Here is the target, the response regulatory domain-containing protein from Bacteria: MYREDGISRDDHGKDGTGMTGPQVRTGAERNGTILLVEDSDVVREVIARMLENGGFDVHKASGGEKALSLLRSGDVPFDLLLIDVVMPEMSGVELADRVASEHPETRILFMTGHSDDMVSGKGMLGGNREYIGKPFSQGEILEKVRVILSR
And here is the starting binder, a 68-residue minibinder: MRRRRRRRRRRRDDDELRRLLIRALVKTYREFVRFIKNKGPPPSSKKAKKLLREFRDAMAFMFTFLND

Predicted structure:
Amino acid sequence: MYREDGISRDDHGKDGTGMTGPQVRTGAERNGTILLVEDSDVVREVIARMLENGGFDVHKASGGEKALSLLRSGDVPFDLLLIDVVMPEMSGVELADRVASEHPETRILFMTGHSDDMVSGKGMLGGNREYIGKPFSQGEILEKVRVILSR
Amino acid sequence: MRRRRRRRRRRRDDDELRRLLIRALVKTYREFVRFIKNKGPPPSSKKAKKLLREFRDAMAFMFTFLND
Repeated sequence: MYREDGISRDDHGKDGTGMTGPQVRTGAERNGTILLVEDSDVVREVIARMLENGGFDVHKASGGEKALSLLRSGDVPFDLLLIDVVMPEMSGVELADRVASEHPETRILFMTGHSDDMVSGKGMLGGNREYIGKPFSQGEILEKVRVILSR
Repeated sequence: MRRRRRRRRRRRDDDELRRLLIRALVKTYREFVRFIKNKGPPPSSKKAKKLLREFRDAMAFMFTFLND
């Protein structure tokens, strides 16, 4: 006798910050929750699908201010930020610095694009920051993300 | 047997990603042609540069499927 214990998440009755203990997220946490920050609509959609195909929960932001807005809402605990290094207005490095300060448990993976982006990202990523070069296959990004999240 | 199931899932993922990418390429191409046709403006337009960059990036991702 099989029941789909459909996870109907509408039962949030009384949660006036009512976390009474560490509610461990089991099962689903093996995959993780990713905030993808990419200003190109096409690239963002393709990368999000690759990550979703790997079983990750993916939230999308078209830029740094949108990403900060999502982080500040506090509704979603992101395990990883996947950030384009070169973005208009707020650079990926600036976004990462703010995230590292405000959300120190959140891991960061940078994406670098064309060779121009690689040179710029290399100069701006002088520390031991993780990065991956665009374009990448689904297998490549999933492997990189899994390695980062396993540490 | 396990290899067969992994190959089948990977093929479905690849097909899905290719369709998504092709749709995006077609959309970007149509927007670029419409922009050029309606305005006839030169490539100095910031909008035209953005569309070209998106097209270039989509093509780059497309090549990851050709090398399999």

Both the structures and the binding outcomes discussed here are computed predictions; nothing has been measured in a laboratory.

Where does the binder sit? Mostly against the target helix that runs through V42, V43, V46, I47, R49 and M50, and against a nearby loop holding K134, P135 and F136. The surface is mixed. Valines, I47, M50 and F136 offer greasy patches, R49 and K134 bring positive charge, and E38, D39, D41, E45 and D84 bring negative charge. The binder answers with two helices. Helix 1 supplies D13, E16, L17, L20, L21 and A24; helix 2 supplies R53, D57, A60, F61 and T64. At each step, mutations are made to the best design so far, the incumbent, and we ask how the prediction responds.

What if both helices change at once, with L17S/F61I? In the starting design, L17 on helix 1 lies against the target's R49, M50 and Q138, while F61 on helix 2 reaches V43, I47, M50, K134, P135 and F136. The answer is a large predicted loss, and the incumbent stays. The model gives no dependable pose, so new contacts can't be read. A likely reason is lost greasy surface: serine is small and polar, and isoleucine lacks phenylalanine's aromatic ring.

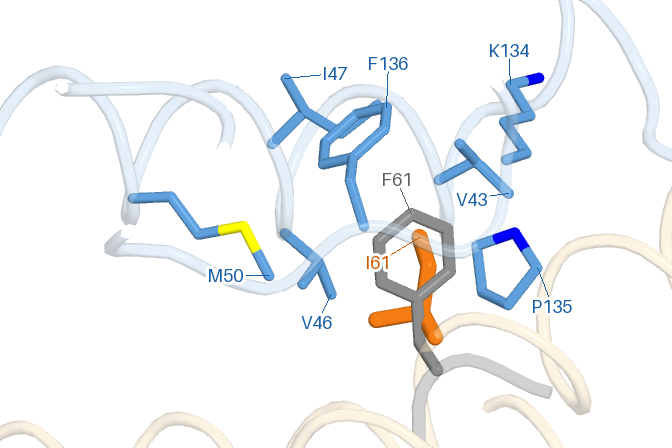
Close-up of F61I, with the old side chain in gray, the new one in orange, and the target's V43, V46, I47, M50, K134, P135 and F136 in blue. The close-ups each come from a single predicted structure, whose polar contacts are dashed; the description keeps to bonds found in a majority of the models.

Suppose the swaps are gentler and stay greasy: L17V/L21M, both on helix 1. L17 has the contacts just described, and L21 rests on the target's V46. Does similar chemistry suffice? This design is expected to be a weaker binder, so the incumbent is kept. Again no trustworthy pose emerges. Valine is shorter than leucine, which may leave the surface around M50 less well covered, but the pair can't be separated.

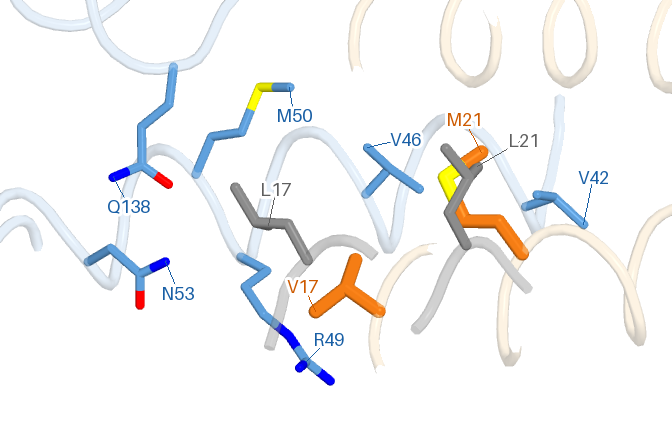
Close-up of L17V and L21M beside the target's V42, V46, R49, M50, N53 and Q138.

Can position 17 carry a charge? The next design is L17R/A58G. L17 still meets R49, M50 and Q138, and A58, on helix 2, only grazes the target's V42. Predicted affinity decreases sharply, and the incumbent remains. The interface can't be modelled with confidence, but arginine probably fares badly here because it puts a positive charge beside the target's own R49.

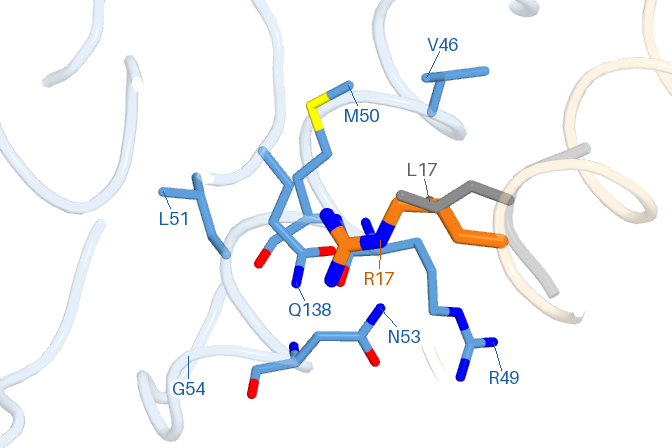
Close-up of L17R, laid onto the earlier design's pose, near the target's V46, R49, M50, L51, N53, G54 and Q138.

What about an aromatic on helix 1 and a charge reversal on helix 2, L21Y/K50E? L21 covers the target's V46, and K50 makes only a slight contact with the target's D39. The pair is predicted to impair binding, and the incumbent holds its place. No reliable pose shows where the new side chains go. One plausible cost is that glutamate brings a negative charge towards D39, which is negative too.

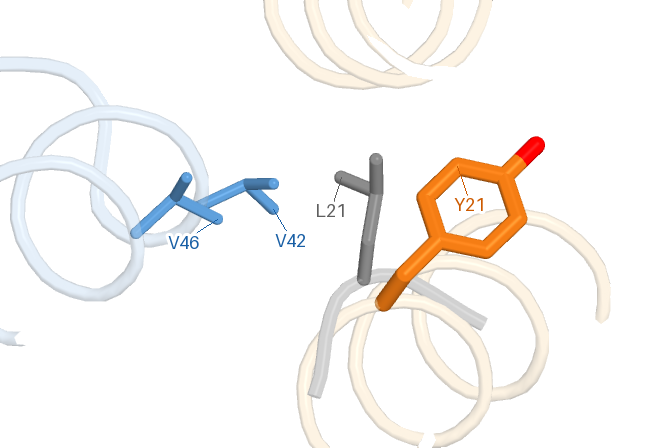
Close-up of L21Y, laid onto the earlier design's pose, near the target's V42 and V46.

Now consider two neighbours on helix 2, F61S/T64V. F61 spans V43, I47, M50, K134, P135 and F136 of the target; T64 touches P135. Which matters more, the greasy side chain removed or the one added? Together they are predicted to be very harmful, and the design is dropped. Its pose is too uncertain to give contacts. Serine probably can't replace the broad aromatic surface of F61, although T64V is not cleared by this design alone.

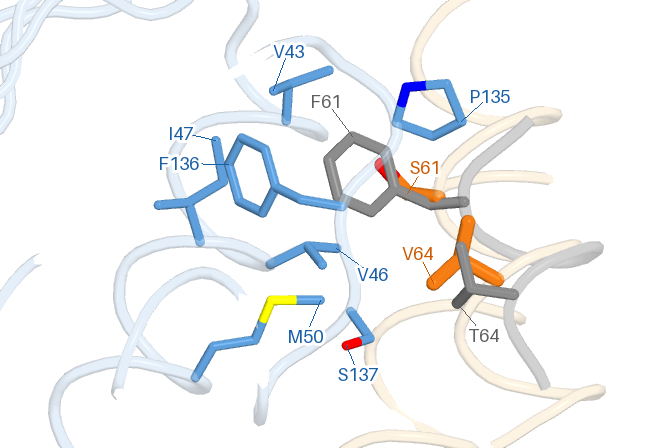
Close-up of F61S and T64V beside the target's V43, V46, I47, M50, P135, F136 and S137.

Could the top of helix 1 take a neutral side chain and a larger one, as in D13N/L17Y? D13 touches the target's N53 and Q138 and hydrogen-bonds to Q138; L17 lies on R49, M50 and Q138. This design is expected to be a weaker binder than the incumbent, which stays. The modelled pose is again unreliable. Tyrosine, bulkier and more polar than leucine, may fit poorly at 17, but D13N could share the blame.

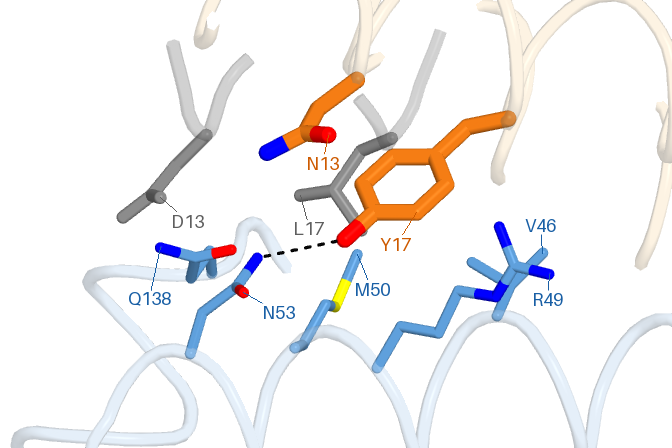
Close-up of D13N and L17Y near the target's V46, R49, M50, N53 and Q138.

How much does side-chain length matter in E16D/A24M? On helix 1, E16 forms a salt bridge with the target's R49, and A24 sits on V42. The pair is predicted to be harmless: affinity is essentially unchanged, and the incumbent is retained. D16 now makes only a faint contact with R49, while M24 covers both V42 and E45, and A58 gains contact with V42. Perhaps methionine's added surface offsets the weakened charge pairing.

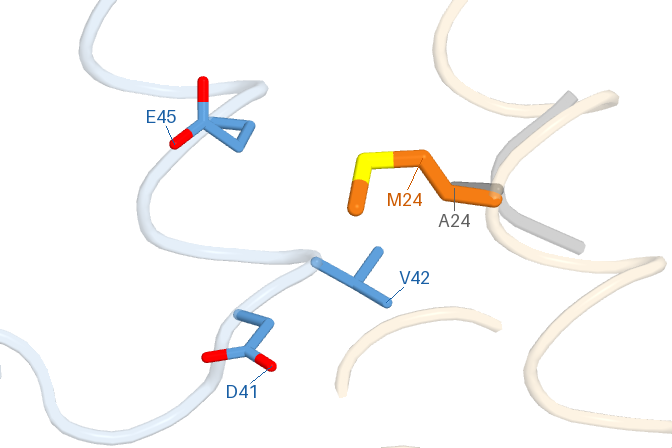
Close-up of A24M beside the target's D41, V42 and E45.

Would two tyrosines help helix 2? In E54Y/F61Y, E54 starts with only light contact to the target's S40, D41 and V42, whereas F61 has its wide set of contacts from V43 to F136. The predicted result is a loss, and the incumbent stands. No confident arrangement is available. Tyrosine keeps the ring but adds a hydroxyl, which may be unwelcome among V43, I47, M50 and F136.

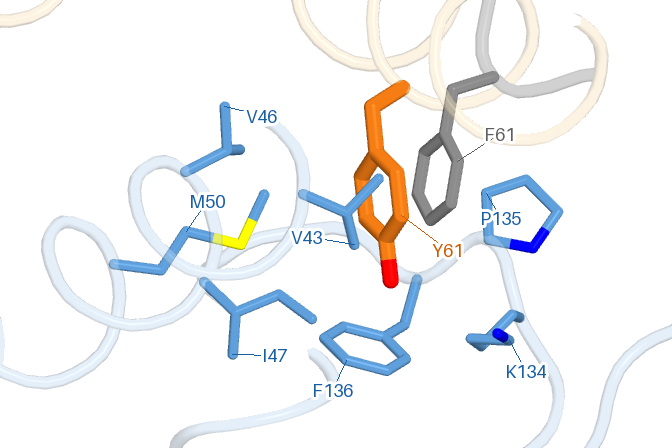
Close-up of F61Y near the target's V43, V46, I47, M50, K134, P135 and F136.

What does a charge reversal near the end of helix 1 do, when paired with a greasier helix 2? The design is E31R/T64V. E31 has no steady contact with the target, and T64 touches P135. Predicted affinity increases greatly, and this design becomes the new incumbent. R31 forms a salt bridge with the target's D41, and V64 covers P135 and S137. K27 also reaches V42, and K50 pairs with D39, although D13 loses its hydrogen bond to Q138 and D57 its contact with V43. Opposite charges facing each other offer a sensible explanation, but the two mutations' shares are unknown.

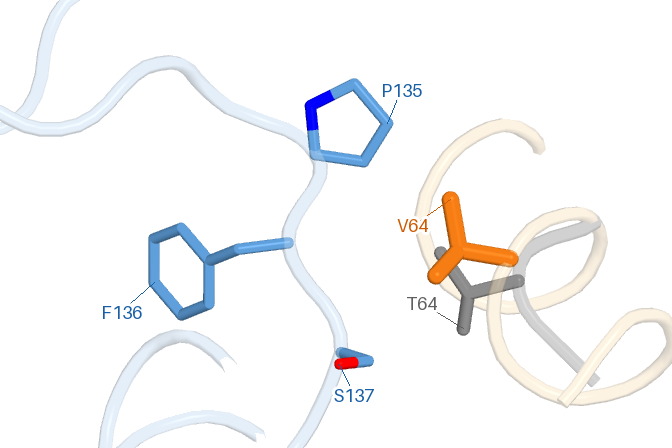
Close-up of T64V beside the target's P135, F136 and S137.

With that incumbent in place, can aromatics add more, as L21F/R56Y? L21 sits on the target's V46; R56, on helix 2, has no steady target contact. The outcome is a large predicted loss, so neither mutation is carried forward. F21 still covers V46, and Y56 merely brushes H114. Elsewhere F61 regains V43, but L17 loses M50, K27 loses V42 and R31 loses its salt bridge with D41. The larger phenylalanine may disturb its surroundings, which would fit these losses.

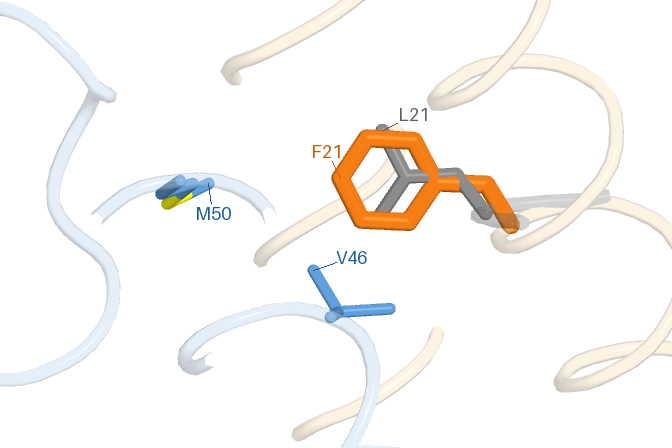
Close-up of L21F near the target's V46 and M50.

Is there room for a lysine in the middle of helix 1? Take A24K/K50Q. A24 touches the target's V42, and K50 now holds a salt bridge with D39. Predicted affinity falls steeply, and the incumbent is unchanged. The variant has no dependable pose. Glutamine has no charge with which to keep the pairing to D39, a probable part of the cost; how A24K contributes is unclear.

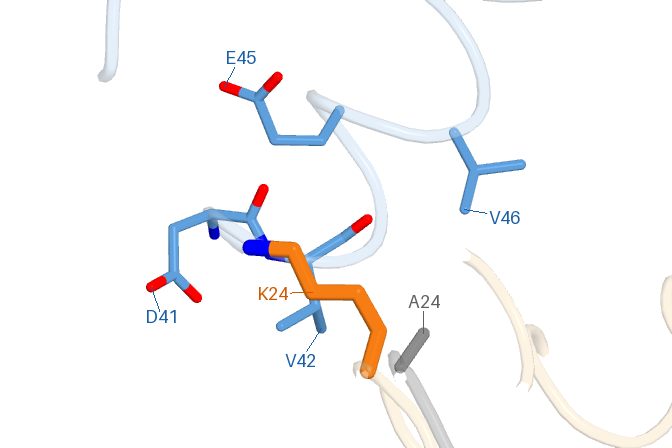
Close-up of A24K, laid onto the earlier design's pose, near the target's D41, V42, E45 and V46.

What if helix 1 keeps its negative charge at 13 but turns greasy at 27? In D13E/K27I, D13 touches the target's N53, and K27 lies on V42. The pair is predicted to improve binding, and it is carried forward as the new incumbent. E13 still meets N53, I27 still meets V42, and R53 on helix 2 adds contact with V86. Isoleucine is a natural greasy partner for a valine, which may account for some of the gain.

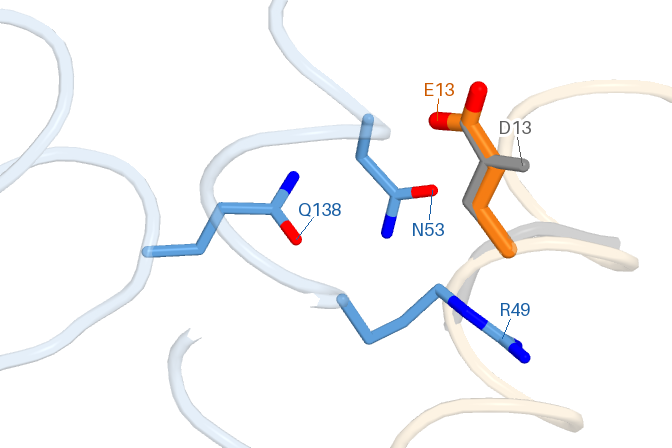
Close-up of D13E beside the target's R49, N53 and Q138.

How much does the small A60 contribute? The next design, R3P/A60G, changes R3, which has no steady target contact, and A60 on helix 2, which touches the target's P135. The prediction barely moves: the change looks harmless, and the incumbent stays. P3 still makes no steady contact, and G60 only skims P135. D57 gains contacts with V43 and K134, and V64 gains F136, which may compensate for the methyl group lost at 60.

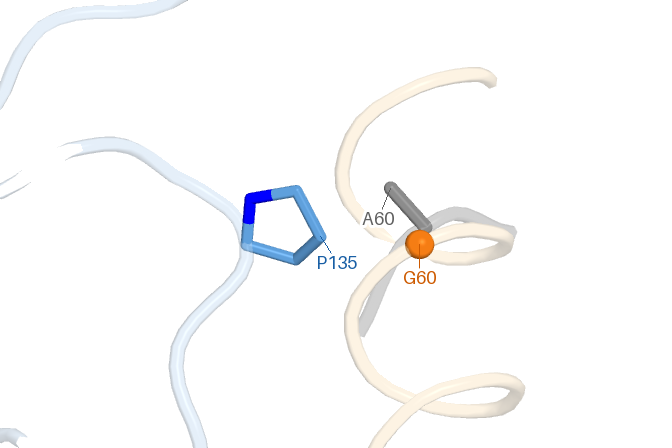
Close-up of A60G near the target's P135.

And if position 60 grows while helix 1 gains a polar group? In L20Q/A60V, L20 rests on the target's R49, and A60 on P135. The design is expected to be a far weaker binder, so the incumbent survives. Its interface can't be placed reliably. Glutamine's polar end may be a poor substitute for leucine's greasy surface, but the bulk added at 60 could matter as well.

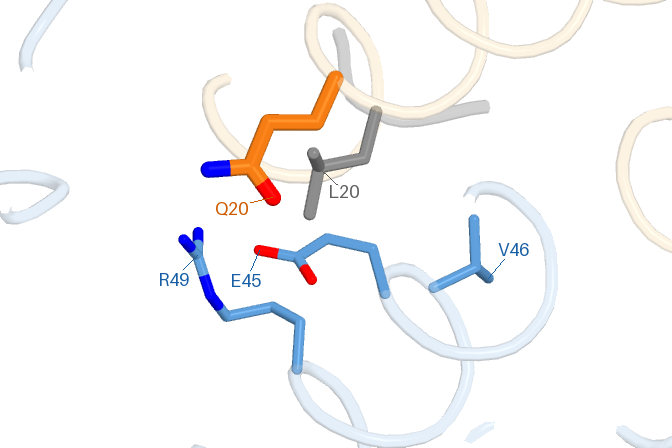
Close-up of L20Q, laid onto the earlier design's pose, near the target's E45, V46 and R49.

Position 17 again: does phenylalanine work where tyrosine was tried, now in L17F/R31N? L17 touches the target's R49 and M50, and R31 holds its salt bridge with D41. A large predicted loss follows, and the incumbent remains. F17 actually touches more, adding V46 to R49 and M50, but N31 has no steady contact. The E16 salt bridge with R49 and the R53 contact with V86 vanish too. Losing the charge at 31 is a reasonable suspect, though L17F isn't exonerated.

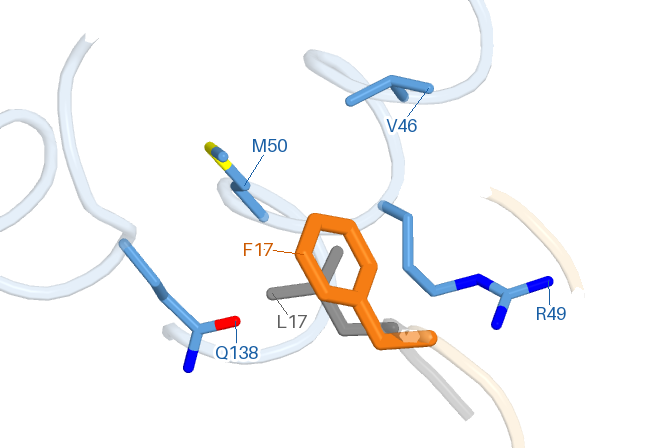
Close-up of L17F beside the target's V46, R49, M50 and Q138.

Then what of a mere change of shape, L17I/A24M? L17 lies on the target's R49 and M50, and A24 on V42. Predicted affinity decreases by a large margin, leaving the incumbent in place. Yet I17 keeps both contacts, M24 spreads over D41, V42 and E45, and E13 gains a hydrogen bond to Q138. Against that, I27 loses V42, R53 loses V86 and E54 loses a hydrogen bond to S40. These mixed changes don't clearly explain so large a drop.

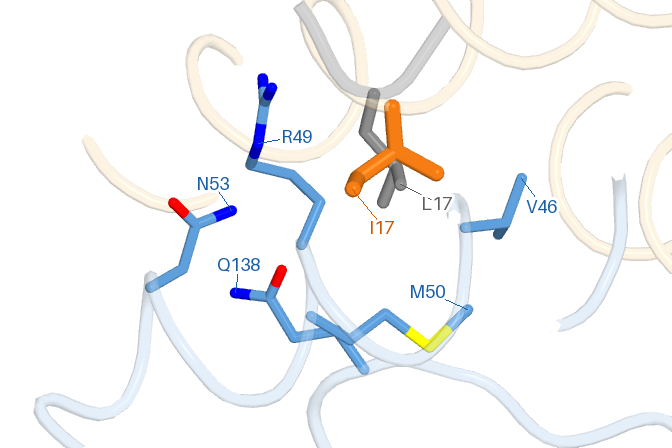
Close-up of L17I near the target's V46, R49, M50, N53 and Q138.

Can bulk replace charge in E16W/A60L? E16 forms its salt bridge with the target's R49, and A60 touches P135. The pair is predicted to be strongly harmful, and the incumbent is kept. No trustworthy pose is found. Tryptophan has no negative charge to offer R49, which probably contributes, while leucine's extra size at 60 is a second possible cause.

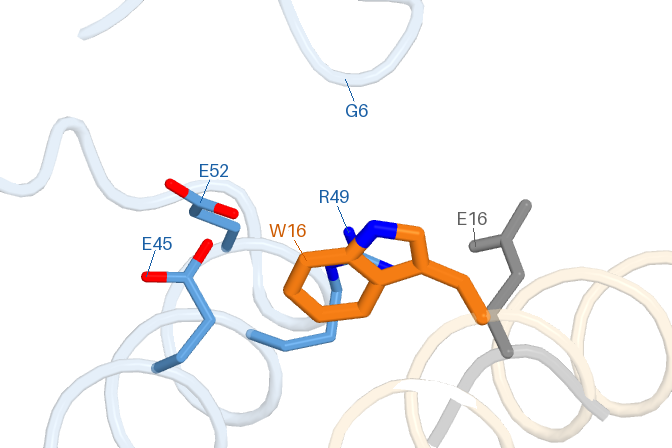
Close-up of E16W, laid onto the earlier design's pose, near the target's G6, E45, R49 and E52.

So which design ends as the best? It is the one carrying D13E/K27I/E31R/T64V, and its predicted affinity is much higher than the starting design's: MRRRRRRRRRRREDDELRRLLIRALVITYRRFVRFIKNKGPPPSSKKAKKLLREFRDAMAFMFVFLND

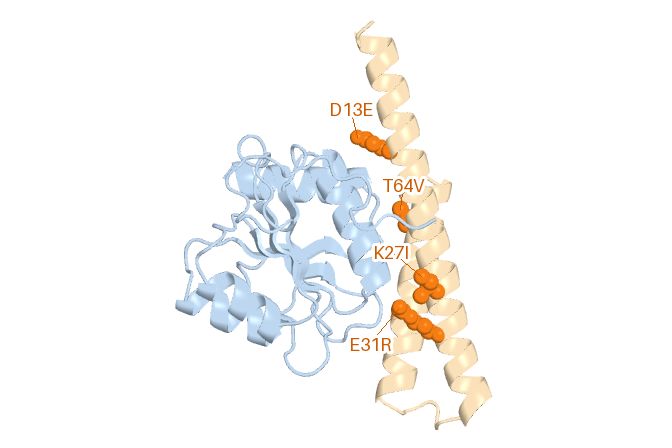
The whole final complex, with the target in pale blue, the binder in pale orange, and the side chains that differ from the start as orange spheres.

What, then, does this target want from a binder? On helix 1, the predictions favor leucine at 17, facing R49 and M50. Serine, valine, arginine, tyrosine, phenylalanine and isoleucine all appear in weaker predicted designs, though always with a partner mutation. Leucines at 20 and 21, near R49 and V46, also look worth keeping, with the same caution. At 27, a greasy isoleucine suits V42.

On helix 2, F61 is the broad greasy anchor, covering I47, M50, K134, P135 and F136. Isoleucine, serine and tyrosine there all coincide with predicted losses. V64 belongs to the best design, beside P135 and S137, yet it can't rescue a design that also carries F61S.

Charge should answer charge. The predictions favor a negative side chain at 16 for R49, where aspartate seems tolerable, and a positive one at 31 for D41. They also favor keeping K50 and R53 positive near D39. At 13, glutamate sits in the best design, but its own contribution is unproven.

Size needs restraint at 60: glycine passes as harmless, while valine and leucine occur only in designs with large predicted losses. At 24, alanine is the safe choice; methionine is harmless in one pairing and part of a large loss in another, and lysine appears only in a loss.

What should be avoided, then? Chiefly, polar replacements for the greasy anchors, like charges brought together, and extra bulk at 60. Because nearly every lesson comes from paired mutations, testing them singly is the natural next question.